Researcher: The target is a PIN domain-containing protein from Coriobacteriales: MLVDTNVWLDYFMGEGPQLDEICGLVAAAHHSKLTLLYAPTSAKDLFYLIPRRLRRTEGREGISYRPAAWACLRRLMEIATAAPLSFPECELARMLGKTFSDFEDNLILAAAETAKADYVVTQDRAFLASAPEVCVTPARAMELLGVSFGDE

The starting design is a 69-residue minibinder: MFSRLYELFRRMGGRGAALLYAIEVFFKENPDEFPDAEELSIDELVERLTEEQVEEILEIAEDYLREAR

Computed backbone of the complex, before any changes:
């Protein structure tokens, strides 16, 4: 499963309405029940977003939260593997632009295609609506993990 | 059902990234007590902590949020 930035952010901040399910996916990956993927663009965004979220939550200015961002990146690379994101994925994302107007979502879809991820885990309602066959919520991802499929 | 790490995330109240940093600081400062720390996940290491060590980690996190180390 390729996990979108907004899901990773809730995990690392320890917040959000689906935190229980997100932590369940991470626990399942720890026990080798599934493989979690991240996009390199999500790692870049998390490094930026985590300090901003900590600063906003604590209300303190002038404090560097970059060490916390590094700790989160190390944790991310411990629990997940980077999905491919290079020239082929950029080209596919551009071509998908004829149907889907959000280039960042298209990069995620392209990375998932190359990595052969069964699902993209996201909390973004617009993304869920635009690609419902691939995009699932954390809650739905947990349901899919708990269901046996055929003779696999 | 839920890991000890998850319970600690909930206690941090939207500050879970500081907890991850504090955990790393704690294990770096206590290498003799956890000689195999590099071979274990954060989840496994946290499960091995005493309540006193958990409180120390939480204090490290609070000090960090105050000082931004």
């Amino acid at each position: 499963m390729l996990v979108d930035t907004n899901v990773w952010l809730d995990y690392f901040m320890g917040e959000g309405p689906q935190l229980d399910e997100i932590c369940g996916l991470v626990a399942a990956a720890h026990h080798s029940k599934l493989t979690l993927l991240y996009a390199p663009t999500s790692a870049k965004d998390l490094f930026y977003l985590i300090p901003r979220r900590l600063r906003r939550t604590e209300g303190r200015e002038g404090i560097s939260y970059r060490p916390a961002a590094w700790a989160c990146l190390r944790r991310l690379m411990e629990i997940a593997t980077a999905a491919p994101l290079s020239f082929p994925e950029c080209e596919l994302a551009r071509m998908l632009g004829k149907t889907f107007s959000d280039f960042e979502d298209n990069l995620i879809l392209a990375a998932a295609e190359t990595a052969k991820a069964d699902y993209v885990v996201t909390q973004d309602r617009a993304f869920l609506a635009s690609a419902p066959e691939v995009c699932v919520t954390p809650a739905r991802a947990m349901e899919l993990l708990g269901v046996s499929f055929g003779d696999e | 059902m839920f890991s000890r790490l998850y319970e600690l995330f909930r206690r941090m109240g939207g500050r879970g990234a500081a907890l991850l940093y504090a955990i790393e600081v704690f294990f770096k400062e206590n290498p003799d007590e956890f000689p195999d720390a590099e071979e274990l996940s954060i989840d496994e290491l946290v499960e091995r902590l005493t309540e006193e060590q958990v409180e120390e980690i939480l204090e490290i996190a609070e000090d960090y949020l105050r000082e931004a180390r």

Where do they meet?

Modeller: Every structure and binding effect here is computed, not measured. Binder helix 1 lies against target Tyr11, Leu19 and Asp20. The next loop and the start of helix 2 hydrogen-bond to the backbone of target Phe12 and Met13. Helices 2 and 3 reach target Arg75, while helix 4 meets target Glu58 and Tyr65. This design is our first reference.

Researcher: The first trial is Ala68Tyr, in the binder's tail, where alanine rests on target Ile63. Which way does affinity shift?

Modeller: Neither way; predicted affinity is about unchanged, so the reference stays. Tyrosine only grazes target Arg60 and Glu61, probably burying little of its ring.

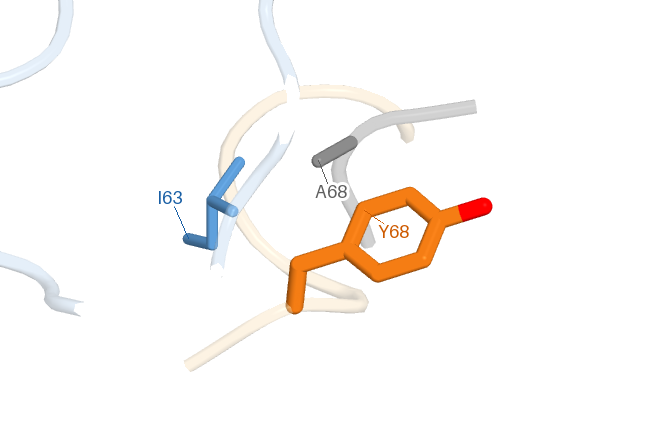
Ala68Tyr near target Ile63, with the old binder overlaid on the new pose, the old side chain gray, the new orange and target residues blue. Dashes in these pictures mark polar contacts in a single prediction; the text goes by what most predictions agree on, which may be fewer bonds.

Researcher: In helix 4, binder Tyr64 hydrogen-bonds to the backbone of target Ser64 and Ala68 and contacts target Tyr65 and Ala68. True or false: Tyr64Phe binds less tightly than the reference.

Modeller: False; it is predicted to bind more tightly and becomes the reference. Phenylalanine gives up those hydrogen bonds but nestles against target Tyr65, Pro67 and Ala68, and binder Leu65 gains a backbone hydrogen bond to target Tyr65. This patch seems to prefer a nonpolar ring.

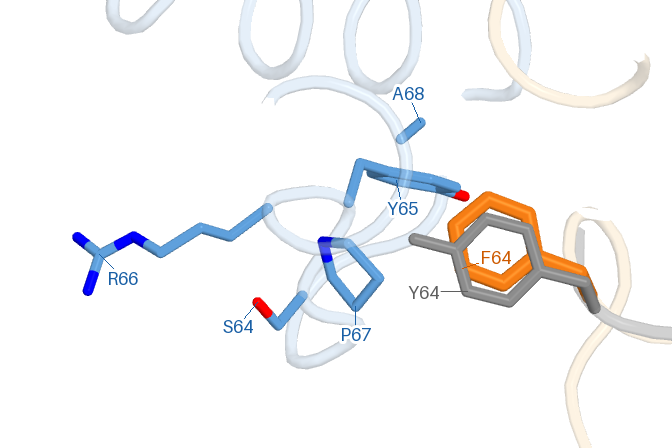
Tyr64Phe beside target Ser64, Tyr65, Pro67 and Ala68.

Researcher: Binder Ala18, in helix 2, brushes target Ala68, while Leu65 leans on target Glu58. Would Ala18Asn with Leu65Phe make binding worse or better?

Modeller: Far worse, by prediction. No reliable pose emerges, so contacts cannot explain the loss, and neither change can be singled out.

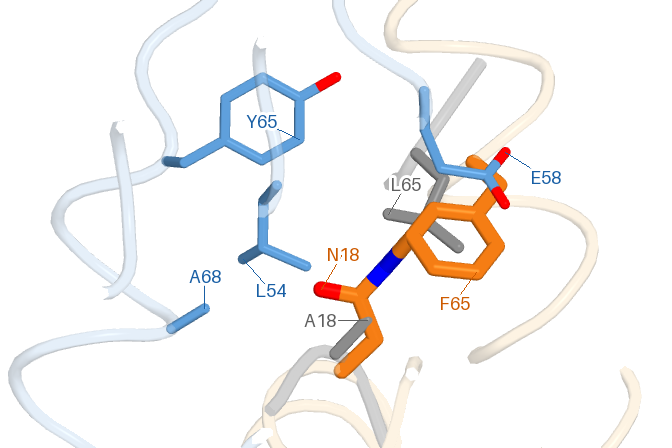
Ala18Asn and Leu65Phe with target Leu54, Glu58, Tyr65 and Ala68.

Researcher: Phe9 in binder helix 1 touches target Tyr11, and Glu44 in helix 3 touches target His30. Up, down or flat: how does Phe9Leu with Glu44Asp affect binding?

Modeller: Up, as modelled, and both changes join the reference. Leucine keeps the Tyr11 contact, while the shorter aspartate hydrogen-bonds to His30. That bond may help, but the two effects are not separated.

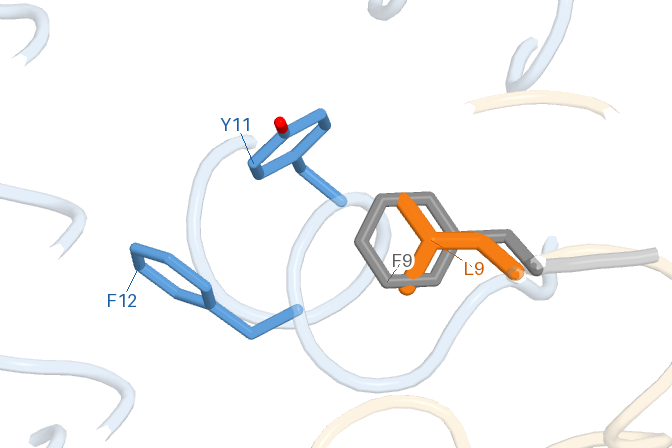
Phe9Leu beside target Tyr11 and Phe12.

Researcher: Binder Ile42, in helix 3, makes a backbone hydrogen bond to target Glu78. Is Ile42Leu likely to strengthen binding?

Modeller: No, it is predicted to be neutral, and isoleucine stays. The bond persists, presumably because it does not depend on the side chain's branching.

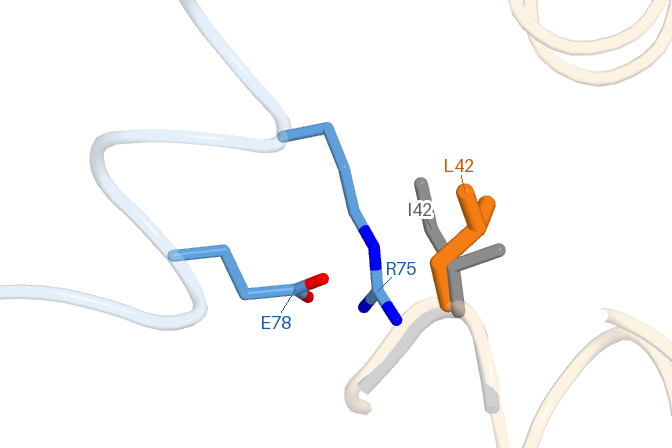
Ile42Leu near target Arg75 and Glu78.

Researcher: Binder Leu65 contacts target Glu58 and has a backbone hydrogen bond to target Tyr65. Predict the direction in which Leu65Asn shifts affinity.

Modeller: Downward; predicted affinity drops. Asparagine trades both contacts for target Ile63, and binder Phe64 loses target Pro67. A small polar residue may seat helix 4 less well.

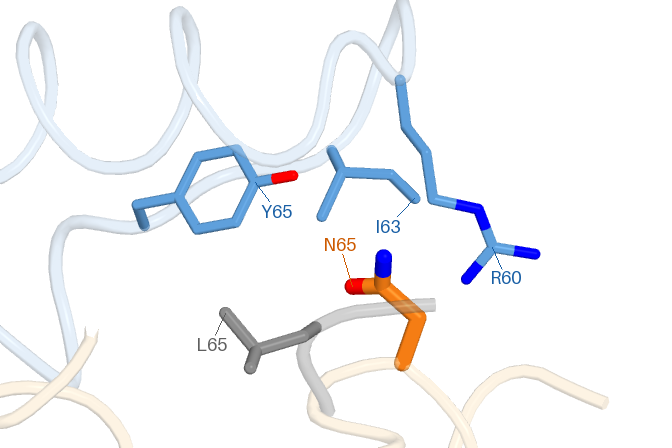
Leu65Asn near target Arg60, Ile63 and Tyr65, with the old binder overlaid on the new pose.

Researcher: Binder loop residue Arg15 pairs backbones with target Met13, touches target Leu54 and Thr57, and salt-bridges target Glu58. Binder Ala17 pairs backbones with target Phe12. True or false: Arg15Tyr with Ala17Ile binds less tightly.

Modeller: True, far less tightly in the prediction, with no dependable pose to explain it. Lost charge or crowding at the start of helix 2 could be responsible.

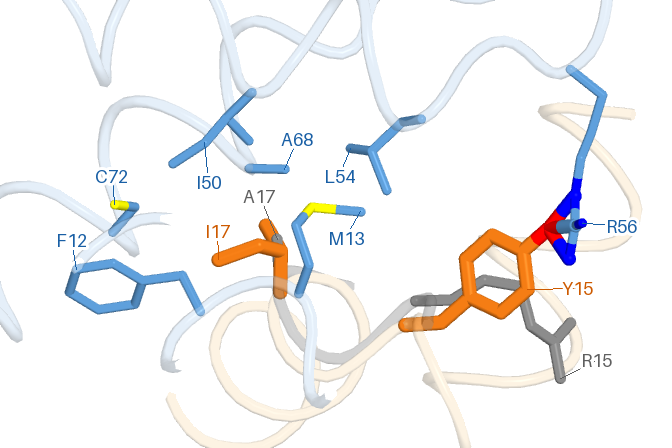
Arg15Tyr and Ala17Ile with target Phe12, Met13, Ile50 and Leu54.

Researcher: In the binder's loops, Phe2 contacts target Asp20 and Phe149, and Gly14 skims target Met13, Gly14 and Glu15. Would Phe2Asn with Gly14Thr be worse or better?

Modeller: Predicted binding is far worse, and the pose is too uncertain to read. The loop may need glycine's backbone freedom, though that change is not isolated.

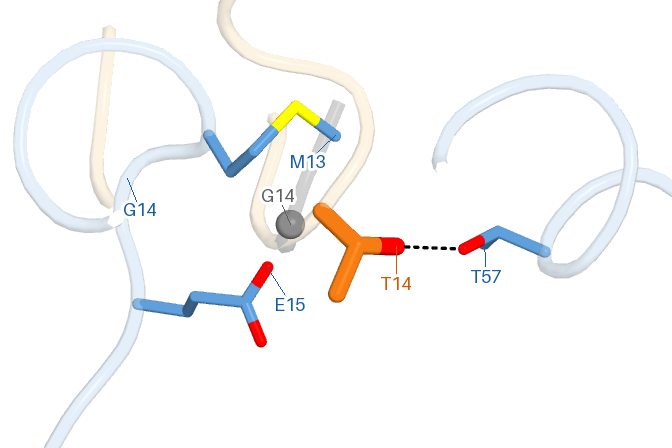
Gly14Thr beside target Met13, Gly14, Glu15 and Thr57.

Researcher: Binder Leu20, in helix 2, sits against target Phe12 and Arg75. Does Leu20Phe send binding up, down or leave it flat?

Modeller: Up, by prediction, giving a new reference. The ring keeps both partners and adds target Tyr11, Ala71 and Cys72. Fuller packing of this pocket apparently outweighs losing binder Arg15's salt bridge to target Glu58.

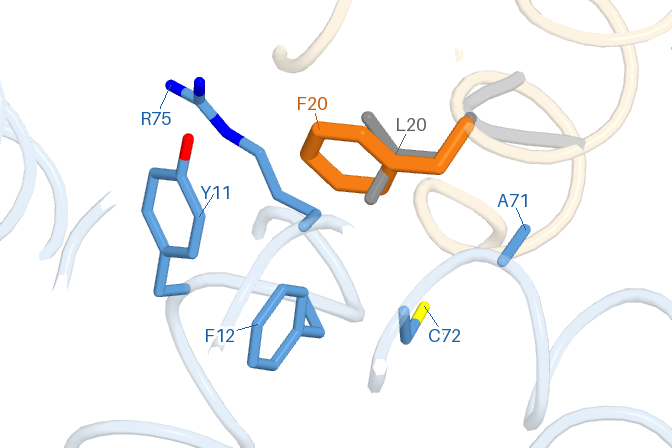
Leu20Phe among target Tyr11, Phe12, Ala71, Cys72 and Arg75.

Researcher: Binder Leu5, in helix 1, lightly touches target Tyr11 and Arg75, as Ala18 does target Ala68. Which way does Leu5Gln with Ala18Lys move affinity?

Modeller: Downward; computed affinity falls steeply. Glutamine hydrogen-bonds to Tyr11 and Arg75, and lysine salt-bridges target Glu58 but approaches positively charged target Arg60. Binder Arg10 also loses its salt bridge to target Asp20. Repulsion and the cost of burying polar groups may outweigh the new bonds.

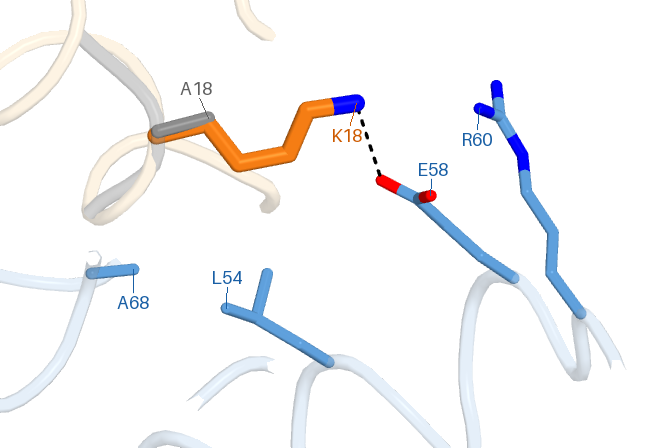
Ala18Lys with target Leu54, Glu58, Arg60 and Ala68.

Researcher: Binder Phe20 fills the pocket around target Phe12 and Cys72. True or false: Phe20Tyr binds less tightly than the reference.

Modeller: True, as predicted binding weakens. Tyrosine hydrogen-bonds to target Tyr11 but loses Cys72, suggesting that the hydroxyl shifts the ring from its better fit.

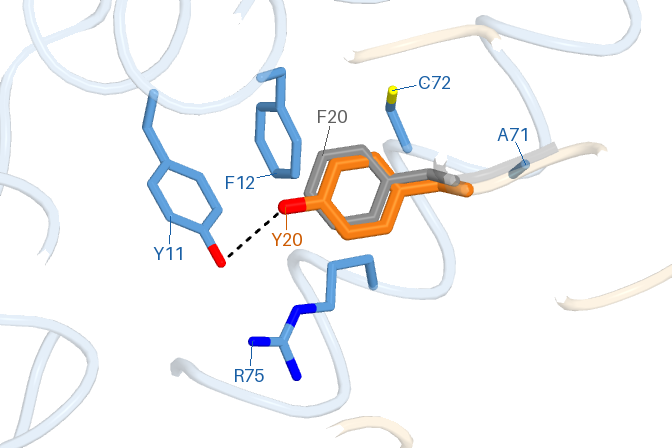
Phe20Tyr among target Tyr11, Phe12, Ala71, Cys72 and Arg75.

Researcher: Binder Leu5 grazes target Tyr11 and Arg75, and Leu65 rests on target Glu58. Would Leu5Ile with Leu65Ile make binding worse or better?

Modeller: Neither, as modelled, so both leucines stay. Ile5 makes no lasting contact, while Ile65 touches Glu58 and forms a backbone hydrogen bond to target Tyr65. A similarly sized aliphatic residue seems acceptable there.

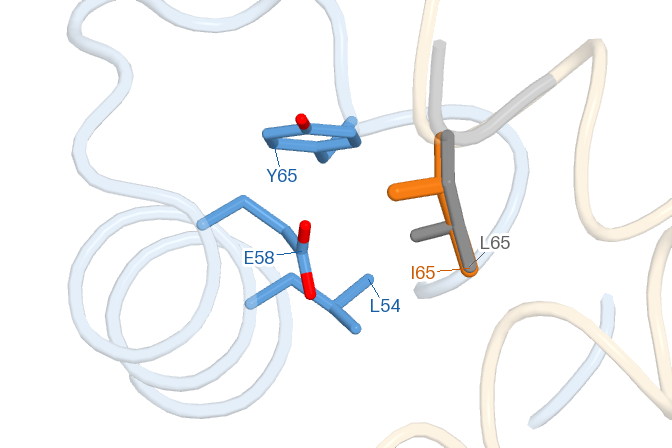
Leu65Ile beside target Leu54, Glu58 and Tyr65.

Researcher: Binder Phe2 touches target Asp20. Tyr6, in helix 1, hydrogen-bonds to that aspartate and also covers target Leu19 and Cys23. Up, down or flat for Phe2Met with Tyr6Arg?

Modeller: Predicted binding is flat, and neither is kept. Methionine has no stable contact, while arginine salt-bridges Asp20 and retains Cys23, perhaps offsetting the lost aromatic packing.

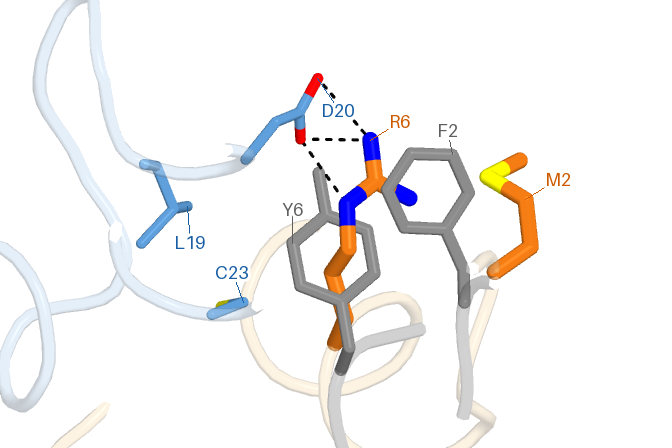
Phe2Met and Tyr6Arg with target Leu19, Asp20 and Cys23.

Researcher: Binder Ile42 contacts target Arg75 and, through a backbone bond, Glu78. Binder Asp43 touches target His30 and salt-bridges Arg75, close to Glu78. Is Ile42Glu with Asp43Ser likely to strengthen binding?

Modeller: No, it is expected to weaken it. Glutamate takes over the salt bridge but also lies near negative Glu78, while serine scarcely reaches Arg75 and loses His30. Moving the charge seems to sacrifice packing without relieving repulsion.

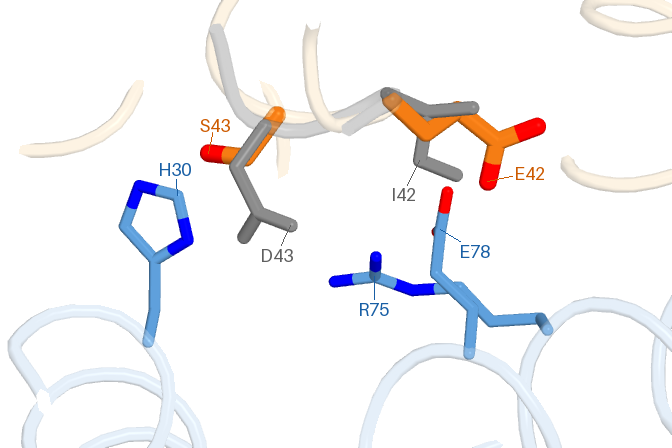
Ile42Glu and Asp43Ser with target His30, Arg75 and Glu78.

Researcher: The binder's terminal Arg69 salt-bridges target Glu58 and lies against target Arg60. Which way does Arg69Gln shift affinity?

Modeller: Neither way, by prediction, so arginine stays. Glutamine holds no steady contact, suggesting that a salt bridge from the tail is worth little.

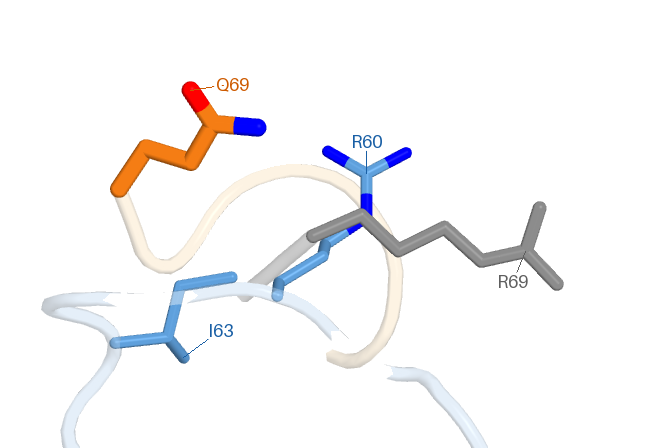
Arg69Gln near target Arg60 and Ile63, with the old binder overlaid on the new pose.

Researcher: Binder Gly16 begins helix 2, its backbone bonded to that of target Met13. True or false: Gly16Glu binds less tightly.

Modeller: True; modelled binding is far weaker. Glutamate meets target Gly14, the backbone bond disappears, and binder Tyr6, Leu9 and Phe20 lose contacts. There is probably no room for a side chain this large.

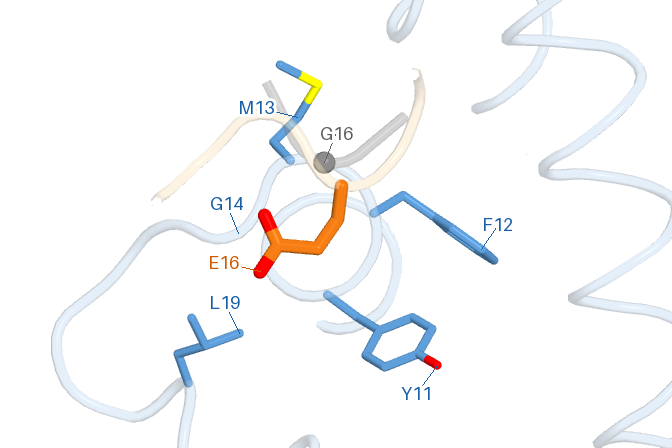
Gly16Glu beside target Tyr11, Phe12, Met13 and Gly14.

Researcher: Binder Leu9 lies against target Tyr11 and Gly14. Would Leu9Ala make binding worse or better?

Modeller: Worse, in the prediction. Alanine only brushes Gly14 and appears too short to reach Tyr11, which both leucine and phenylalanine contact.

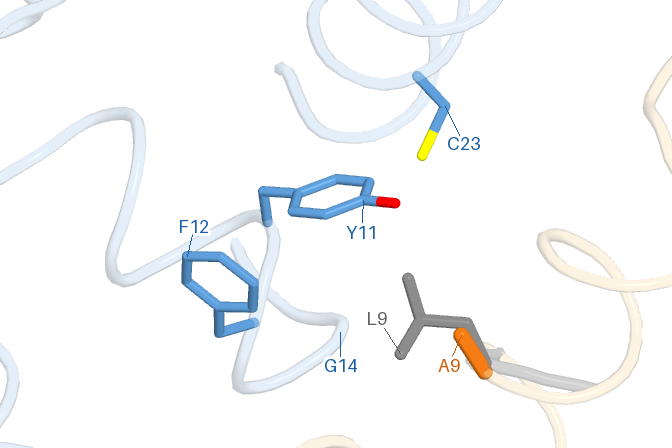
Leu9Ala near target Tyr11, Phe12, Gly14 and Cys23.

Researcher: Binder Ala17 bonds to target Phe12's backbone, and binder Ala68 touches target Tyr65 with a backbone hydrogen bond. Up, down or flat for Ala17Pro with Ala68Gly?

Modeller: Predicted binding goes up, and both enter the reference. Proline cannot donate the backbone bond, but tucks against target Phe12, Met13, Ile50, Leu54 and Cys72. Glycine makes only glancing contacts, and binder Arg15 regains its salt bridge to target Glu58. Proline suits a helix's first turn and plausibly fills a hydrophobic hollow, though its contribution is not isolated.

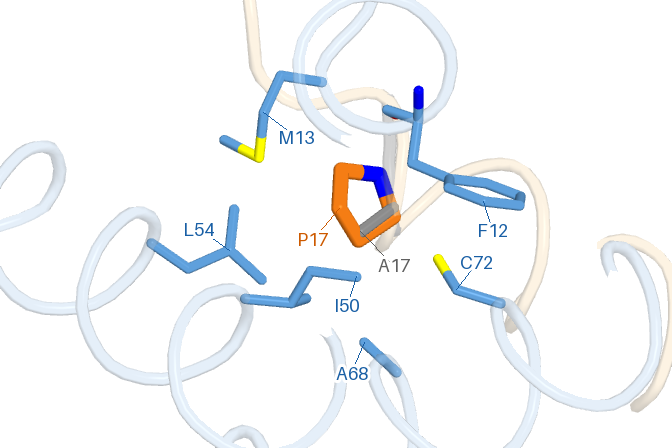
Ala17Pro among target Phe12, Met13, Ile50, Leu54 and Cys72.

Researcher: Binder Leu65 now touches target Glu58, with backbone hydrogen bonds to target Arg60 and Tyr65. Is Leu65Trp likely to strengthen binding?

Modeller: No, it is predicted to weaken it. Tryptophan adds target Leu54 but loses the Arg60 bond, and binder Arg15 no longer packs against Glu58. The bulky ring may displace its neighbours.

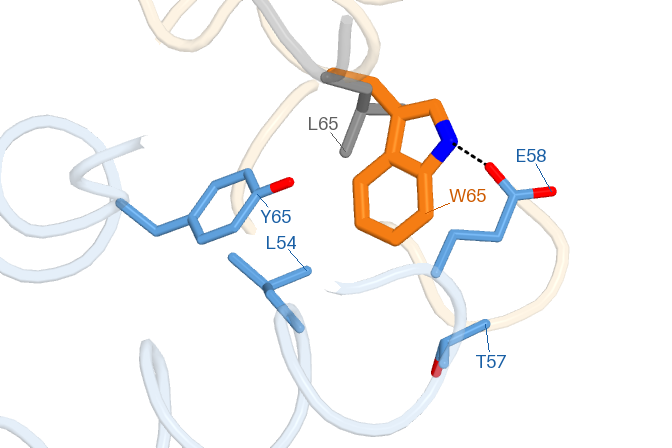
Leu65Trp beside target Leu54, Thr57, Glu58 and Tyr65.

Researcher: Which design is best overall?

Modeller: The one carrying Phe9Leu, Ala17Pro, Leu20Phe, Glu44Asp, Tyr64Phe and Ala68Gly. It is predicted to bind far better than the start, with a confidently modelled interface: MFSRLYELLRRMGGRGPALFYAIEVFFKENPDEFPDAEELSIDDLVERLTEEQVEEILEIAEDFLREGR

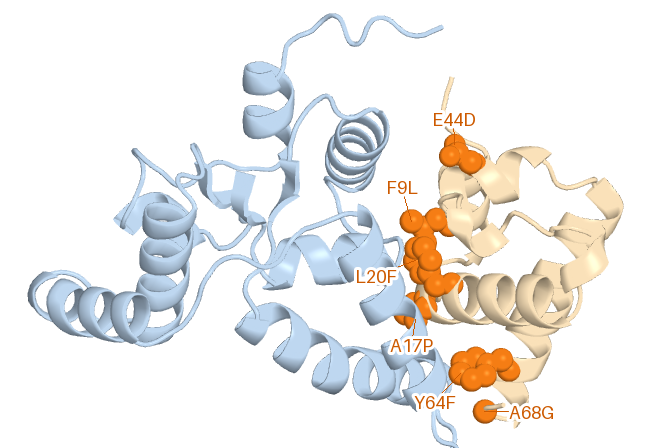
The final complex, with the target pale blue, the binder pale orange and side chains that differ from the start as orange spheres.

Researcher: What does this target want from a binder?

Modeller: The predictions favor well-fitted nonpolar side chains: phenylalanine over tyrosine at binder positions 20 and 64, leucine over alanine at 9, and a medium aliphatic residue at 65, where asparagine and tryptophan both fall short. They favor glycine at 16, pairing with target Met13's backbone. Pro17 and Asp44 also look favorable, though each arrives with another change.

Around that core, the favored design keeps binder Tyr6 and Arg10 on target Asp20, Arg15 on target Glu58, Glu24 on target Arg74, and Asp43 on target Arg75. The tail is comparatively tolerant. The predictions discourage trading snug packing for extra polar bonds, and adding large or polar side chains at the small residues between binder positions 14 and 18, although only position 16 is changed on its own.